Mutating a minibinder against TsaE

The target is TsaE from Flavobacteriales, a protein involved in making the tRNA modification threonylcarbamoyladenosine.

Target sequence: MSDVSLRCIWRSAPYDLKGLTNVVSDLEACLEWGDIVALQAPMGTGKTTLVSAMARHFNALDAASSPTFALCQSYPLPLETEGPKRVIRHLDLYRIEHPTELHGLGWEELIDDADALTFVEWPERAADHFPVDALLLRIEQLPDDLRLASLWQRESD

Starting binder, 69 residues: VRLSPEDAETLRAAERFLDSGMGFEEPVREIEPERPLSPAEAYALRRRIRARIPEHMRRYRELLRRLRR

Backbone model:
Amino acid sequence: MSDVSLRCIWRSAPYDLKGLTNVVSDLEACLEWGDIVALQAPMGTGKTTLVSAMARHFNALDAASSPTFALCQSYPLPLETEGPKRVIRHLDLYRIEHPTELHGLGWEELIDDADALTFVEWPERAADHFPVDALLLRIEQLPDDLRLASLWQRESD
Amino acid sequence: VRLSPEDAETLRAAERFLDSGMGFEEPVREIEPERPLSPAEAYALRRRIRARIPEHMRRYRELLRRLRR
């Protein structure tokens, strides 16, 4: 009955920590400000490491707890003379038990923020509440402590 | 509130897309490219896929706003 698919639009080579710089460079080329990225990976596969590497790639400042959004760490970008304040956000939904709790986090504002690039850890806790154009970033564990990252988008026929 | 046939189709299309999920609870058909894509090719493909979404989702969001008023 579903006419919707997940299309893999990009896949990394196998990588370790040394290769992560290339992975985030490739991801940056696939992403836009305003994007919401569901980050799906088994525990211990380097989800937080990937987000911090993305922040470093953008020359973002050190992470700080968001003053506005619970469960969220923010990596603001250095200010430009003019233009929007850009921020990378890392939202960890591990402690969310029911999607009804999303409103209390400010979820609706988070997903509609054109000046942010937001990575959502434990995305299954927000299942049906992602924007339709949200991306899914999967990290898979490979042998020899390597990882494989892939970027997916929902596609309607 | 009564929906026009066009609005009803917009809701059904949006509901199918929203309800498909990302494979977290129920399997979703996954499509691989025939060959590896460069980041630039991936971005272009992303844009083409996104270009097919907006009319139905724009109508859906506008319809939700009307219903919430």

The site includes the target's strand from V4 to R11, its strand from W152 to S156, and a patch around F130, V132 and D133. The binder met it with two helices and the loop between them. All structures and binding outcomes here are computed predictions, with no affinity measurements behind them.

Each mutant was compared with the parent, the best design up to that point. Residues belong to the binder unless labelled as the target's.

The first mutant combined R2E, F24Y, P54F and H56I. Only F24 had steady contacts, resting on target Q40, P123, E124 and L136. The mutant ranked far worse, and no reliable binding pose emerged. The effect could not be assigned to any one mutation.

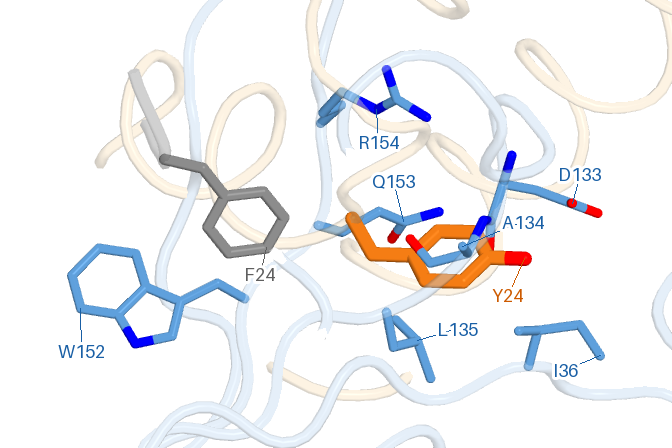
F24Y overlaid on the parent's pose near target D133 to L135 and W152 to R154, with old side chains gray, new ones orange and target residues blue. Throughout, dashed lines are the polar contacts of just the one model drawn; only those that persist from model to model count as bonds in the text.

F24L and P54Y changed the same loop phenylalanine and the noncontacting proline in the second helix. This pair was strongly disfavored by the calculation. With the binder's placement uncertain, there were no contacts to explain why.

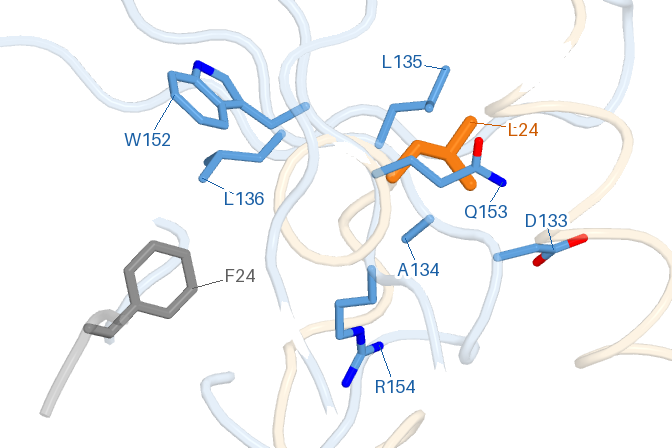
F24L overlaid on the parent's pose near target D133 to L136 and W152 to R154.

Next came L18F and I49F. In the first helix, L18 touched target V132, while I49 in the second lay against target R7, Q153 and E155. The mutant ranked worse. F18 moved to target H129, F130 and P131, and F49 left target R7 while reaching target D133 and R154. R52 lost its salt bridge to target E155. The larger rings may have shifted the helices.

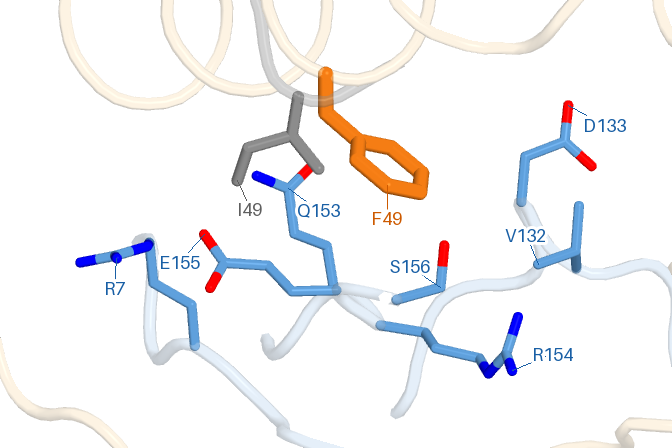
I49F among target R7, D133 and Q153 to E155.

R29S and Y43E altered a loop residue whose backbone bonded to target L6, and a second-helix tyrosine that lay on target C30 and hydrogen-bonded to target E32. Binding was predicted to be much weaker, with no dependable pose. Placing a glutamate beside target E32 plausibly exchanged a hydrogen bond for repulsion, although R29S may have contributed.

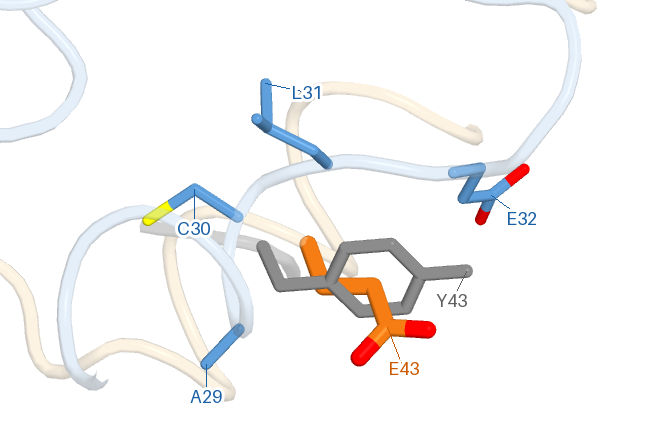
Y43E beside target A29 to E32.

F24L was then paired with R52Q, which replaced the arginine bridging to target E155. The combination was predicted to be helpful and became the parent. L24 retained target Q40, P123 and E124, trading target L136 for A127, while Q52 made no lasting contact. Nearby, S20 gained a hydrogen bond to target R154. The smaller leucine may have let the loop settle differently, but its failure alongside P54Y shows that it was not sufficient in every setting.

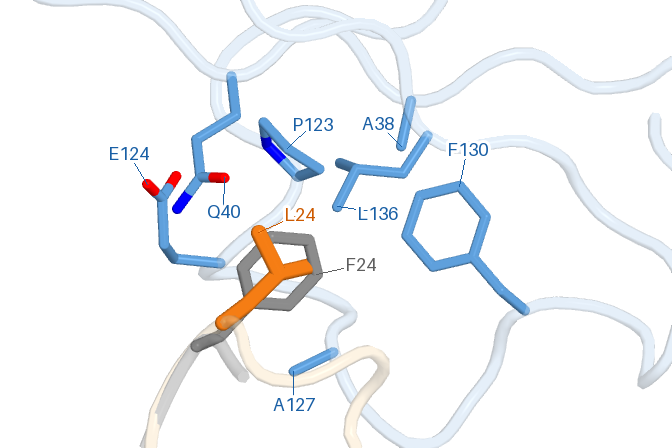
F24L near target Q40, P123, E124 and A127.

The following mutant carried M22A, E25S, P54Y and H56M. In the loop, M22 reached target A38, F130, A134 to L136 and R154, and E25 touched target A127. P54 and H56 had no consistent partners. It ranked better, and all four mutations were kept. A22 held only target F130, S25 hydrogen-bonded to target D128, and M56 met target S156. Y54 covered target V132 and D133, hydrogen-bonding to the latter. Removing a negative charge near an aspartate and extending the helix's contact surface could both have helped. P54Y, earlier part of a failed pair, was at least acceptable here.

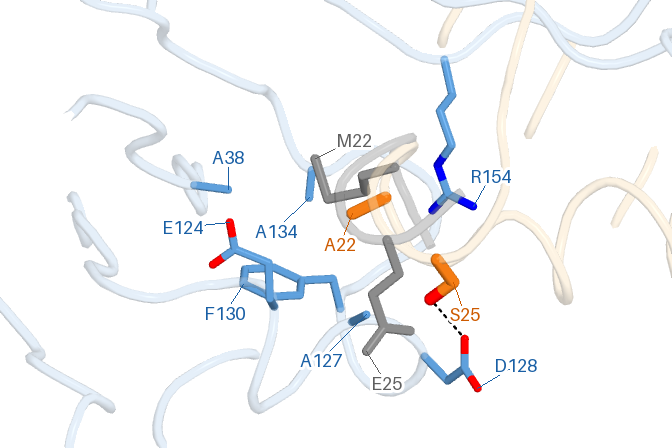
M22A and E25S near target A127, D128 and F130.

V28L and I53T changed a loop valine touching target L6 and a second-helix isoleucine touching target V132. This mutant was predicted to bind more tightly and took over as parent. L28 spread across target V4, S5, L6 and R154, while T53 stayed on target V132. E9 also gained hydrogen bonding to target S2. The longer leucine probably filled space beside the strand, though neither mutation was tested alone.

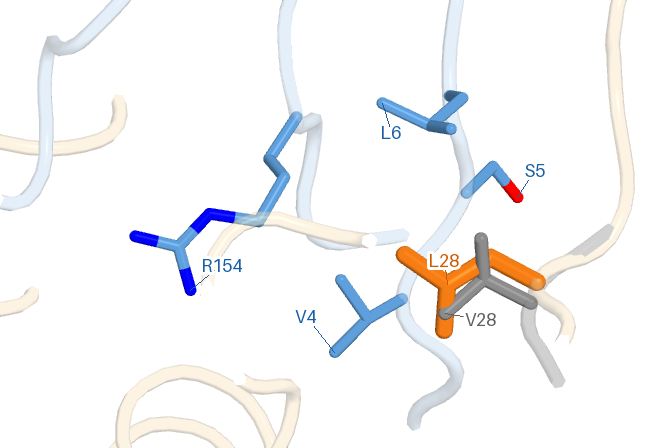
V28L against target V4, S5, L6 and R154.

R16A, F17V, I31V and T53V were tried together. R16 bonded to the backbone of target S2 and formed a salt bridge with target D3. F17 lay on target V4, V132, R154 and E155. I31 touched target S5 and R7, with backbone bonds to target L6 and C8, and T53 sat on target V132. The set was predicted to be harmful. A16 only grazed the target, V17 covered less surface, and V31 lost target S5 but kept its backbone bonds. V53 kept its contact. With E9 also releasing target S2, a looser first helix is a likely explanation.

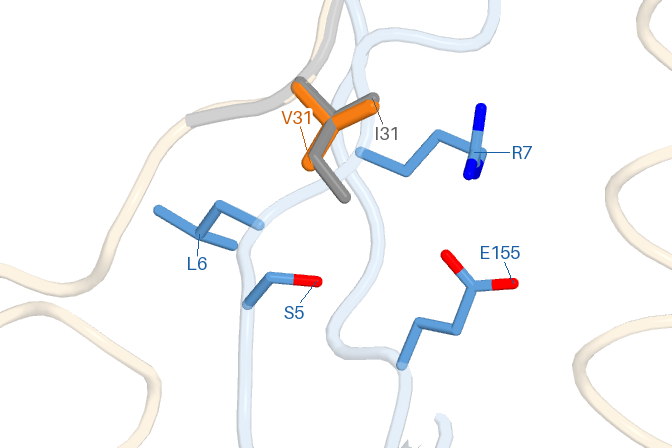
I31V beside target S5, L6 and R7.

R2E and R69Q changed the binder's two ends, neither of which contacted the target steadily. The mutant ranked far worse and had no convincing pose, a result the contacts do not explain.

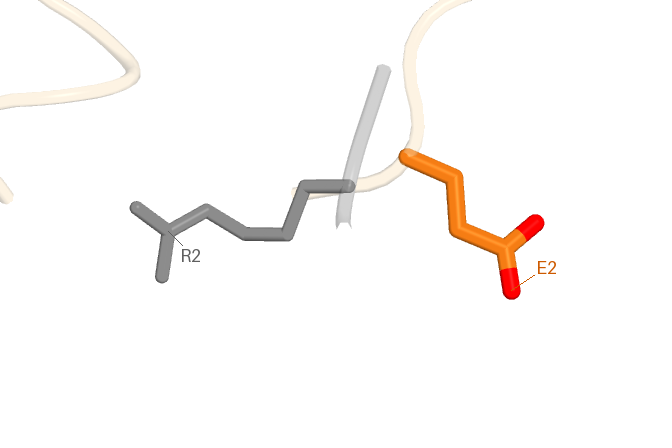
R2E overlaid on the parent's pose, with no target residue close enough to draw.

R69Q was also combined with E34P, at another noncontacting loop position. The pair was predicted to be harmless, with no clear gain, so the parent stayed. Neither new residue engaged the target, although R16 lost its salt bridge. This tolerance casts suspicion on R2E in the preceding mutant, especially as R2E had also appeared in the first.

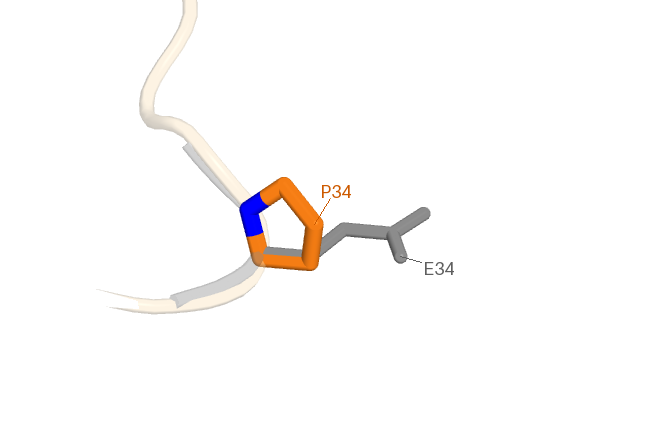
E34P, with no target residue close enough to draw.

A42V and I49L both lay in the second helix, where A42 touched target I9 and I49 touched target R7, Q153 and E155. The calculation strongly disfavored them and could not place the binder reliably. This face may have little room for extra bulk or different branching, which would also fit the earlier mutant containing I49F.

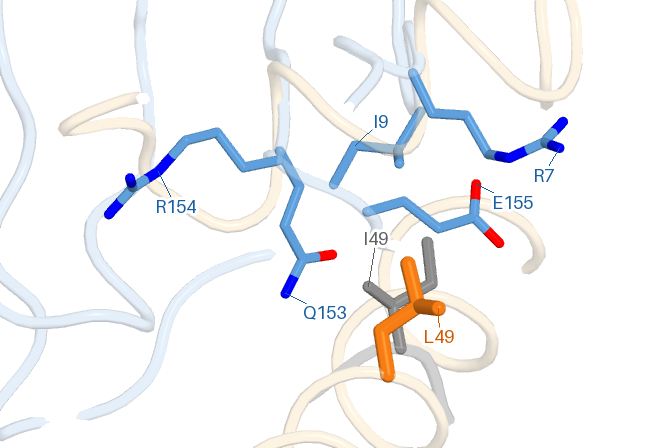
I49L overlaid on the parent's pose near target R7, Q153 and E155.

In the first helix, A13E and S20V replaced an alanine that brushed target S2 and S156 and a serine that touched target V4 and hydrogen-bonded to target R154. Predicted binding became much weaker, and the pose was unresolved. Valine lacks serine's hydroxyl, and glutamate may have been too large for the alanine's place.

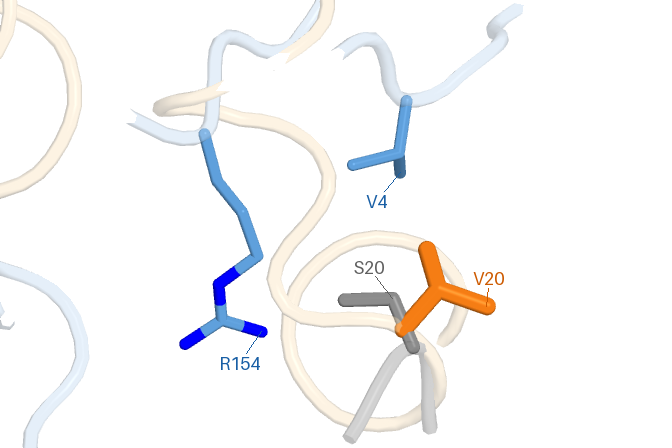
S20V overlaid on the parent's pose near target V4 and R154.

I31L and E32Q altered the isoleucine paired with the target's strand and its neighbor, which formed a salt bridge with target R11. The mutant ranked far worse, without a trustworthy pose. Glutamine cannot preserve that charge pairing, a possible cause, though leucine's different shape could also have mattered.

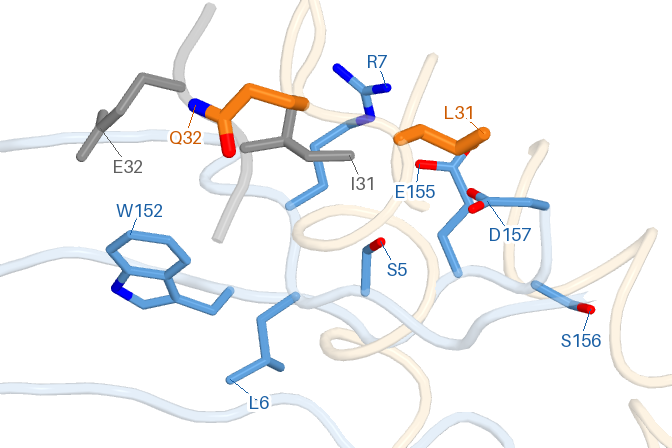
I31L and E32Q overlaid on the parent's pose near target S5 to R7 and W152.

Another mutant combined R16H, E30L, L45F and R46K. R16 held target S2 and D3, E30 bridged to target R138 and lay on target W152, and L45 touched target R7 and I9. R46 bridged to target D35, touched target I9 and hydrogen-bonded to target C30 and Q153. The set was predicted to be very harmful, and no clear pose remained. Several charged contacts were probably disturbed together, and even lysine cannot reproduce arginine's hydrogen-bonding geometry.

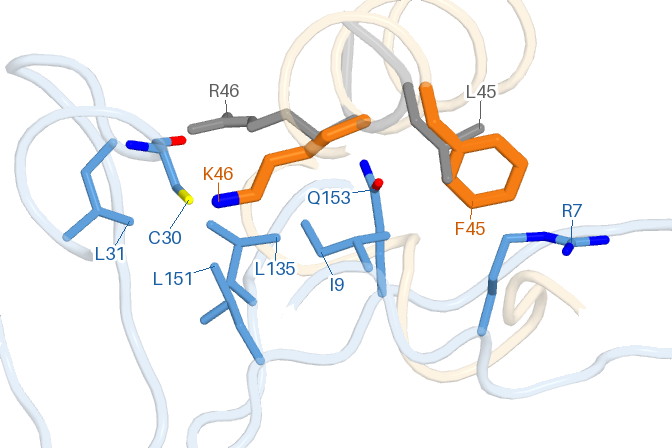
R46K and L45F overlaid on the parent's pose near target R7, I9, C30 and Q153.

G21K and I31H replaced a loop glycine that skimmed target A127, D128 and R154, and the isoleucine on target S5 and R7. The ranking was essentially unchanged, and the parent was retained. K21 rested on target A127 and D128. H31 kept the backbone bonds and added a hydrogen bond to target S5, but E9 let go of target S2. Gains and losses may have balanced, and position 31 evidently could accept a polar side chain.

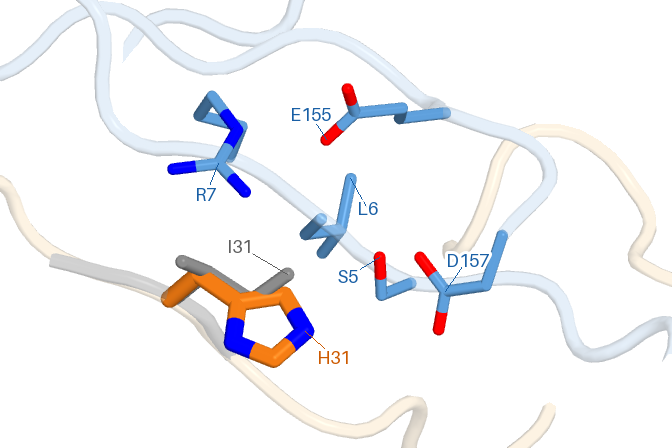
I31H beside target S5, L6 and R7.

F17H and T53I changed two residues sharing target V132, with F17 also covering target V4, R154 and E155. The mutant was predicted to bind far more weakly, and its placement was uncertain. Since earlier parents had accommodated I53, the less hydrophobic ring at 17 is the likelier cause.

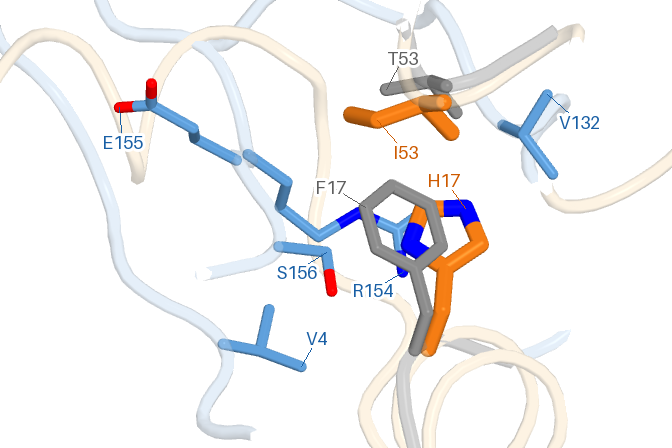
F17H and T53I overlaid on the parent's pose near target V4, V132 and R154.

E9R, A22S, L24W and L28M came as a group. E9 hydrogen-bonded to target S2, A22 touched target F130, L24 lay on target P123, E124, A127 and F130, and L28 covered target V4 to L6 and R154. The group ranked far worse and gave no reliable pose. Tryptophan may have crowded the loop, but the charge reversal and the other changes could equally be responsible.

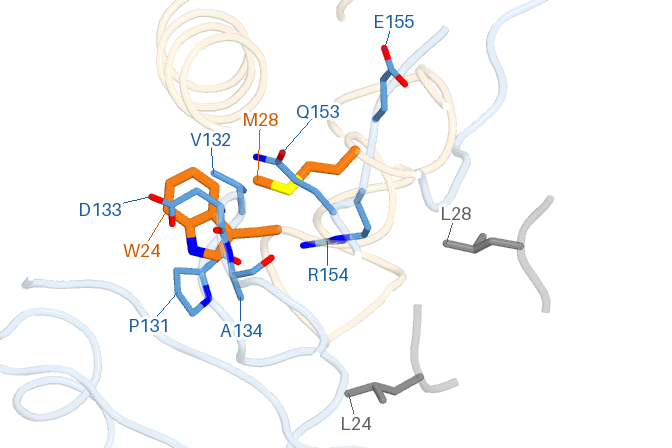
L24W and L28M overlaid on the parent's pose near target P131 to A134 and Q153 to E155.

F17M, A22S, R50L and Y54N again changed the phenylalanine by target V4 and V132 and the alanine on target F130. R50 bridged to target E32 and touched target D133, and Y54 lay on target V132 and D133. The calculation strongly disfavored this mutant and found no credible pose. Losing both rings and the salt bridge may have undermined the region around target V132.

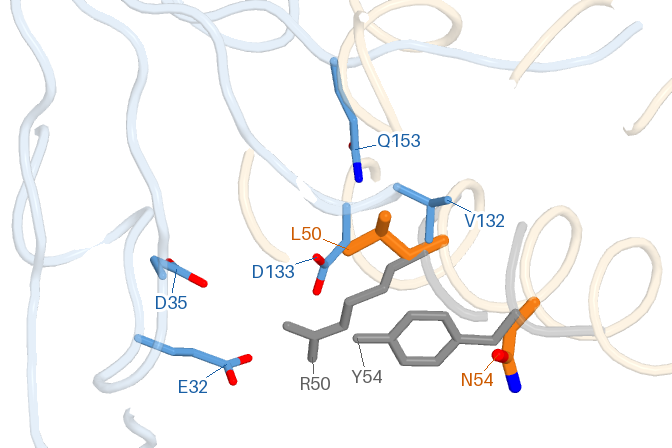
Y54N and R50L overlaid on the parent's pose near target E32, V132 and D133.

The best design overall was the mutant that introduced V28L and I53T, on top of F24L, R52Q, M22A, E25S, P54Y and H56M. It ranked far better than the start and had a confidently predicted interface.

Final binder sequence: VRLSPEDAETLRAAERFLDSGAGLSEPLREIEPERPLSPAEAYALRRRIRAQTYEMMRRYRELLRRLRR

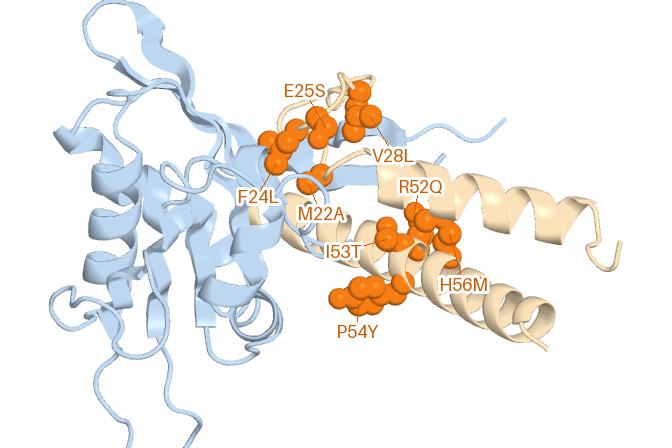
The final complex, with the target pale blue, the binder pale orange and side chains differing from the start shown as orange spheres.

For this target, the predictions favor a loop whose backbone at 29 and 31 pairs with target L6 and C8, with leucine at 28 alongside. They favor small A22 and medium-sized L24 near target F130, and F17, T53, Y54 and M57 around target V132. Along target R7 and I9, the preferred fit uses A42, L45 and I49.

The favored polar contacts pair E30 and E32 with target R138 and R11, and R16, R46 and R50 with target D3, D35 and E32. E9, S20 and Y43 add hydrogen bonds to target S2, R154 and E32.

The predictions argue against replacing F17, reshaping 42 or 49, putting large rings at 24, removing those charge pairs, or introducing glutamate at 43 or 2. Because mutations always came in groups, these preferences for individual positions remain inferences.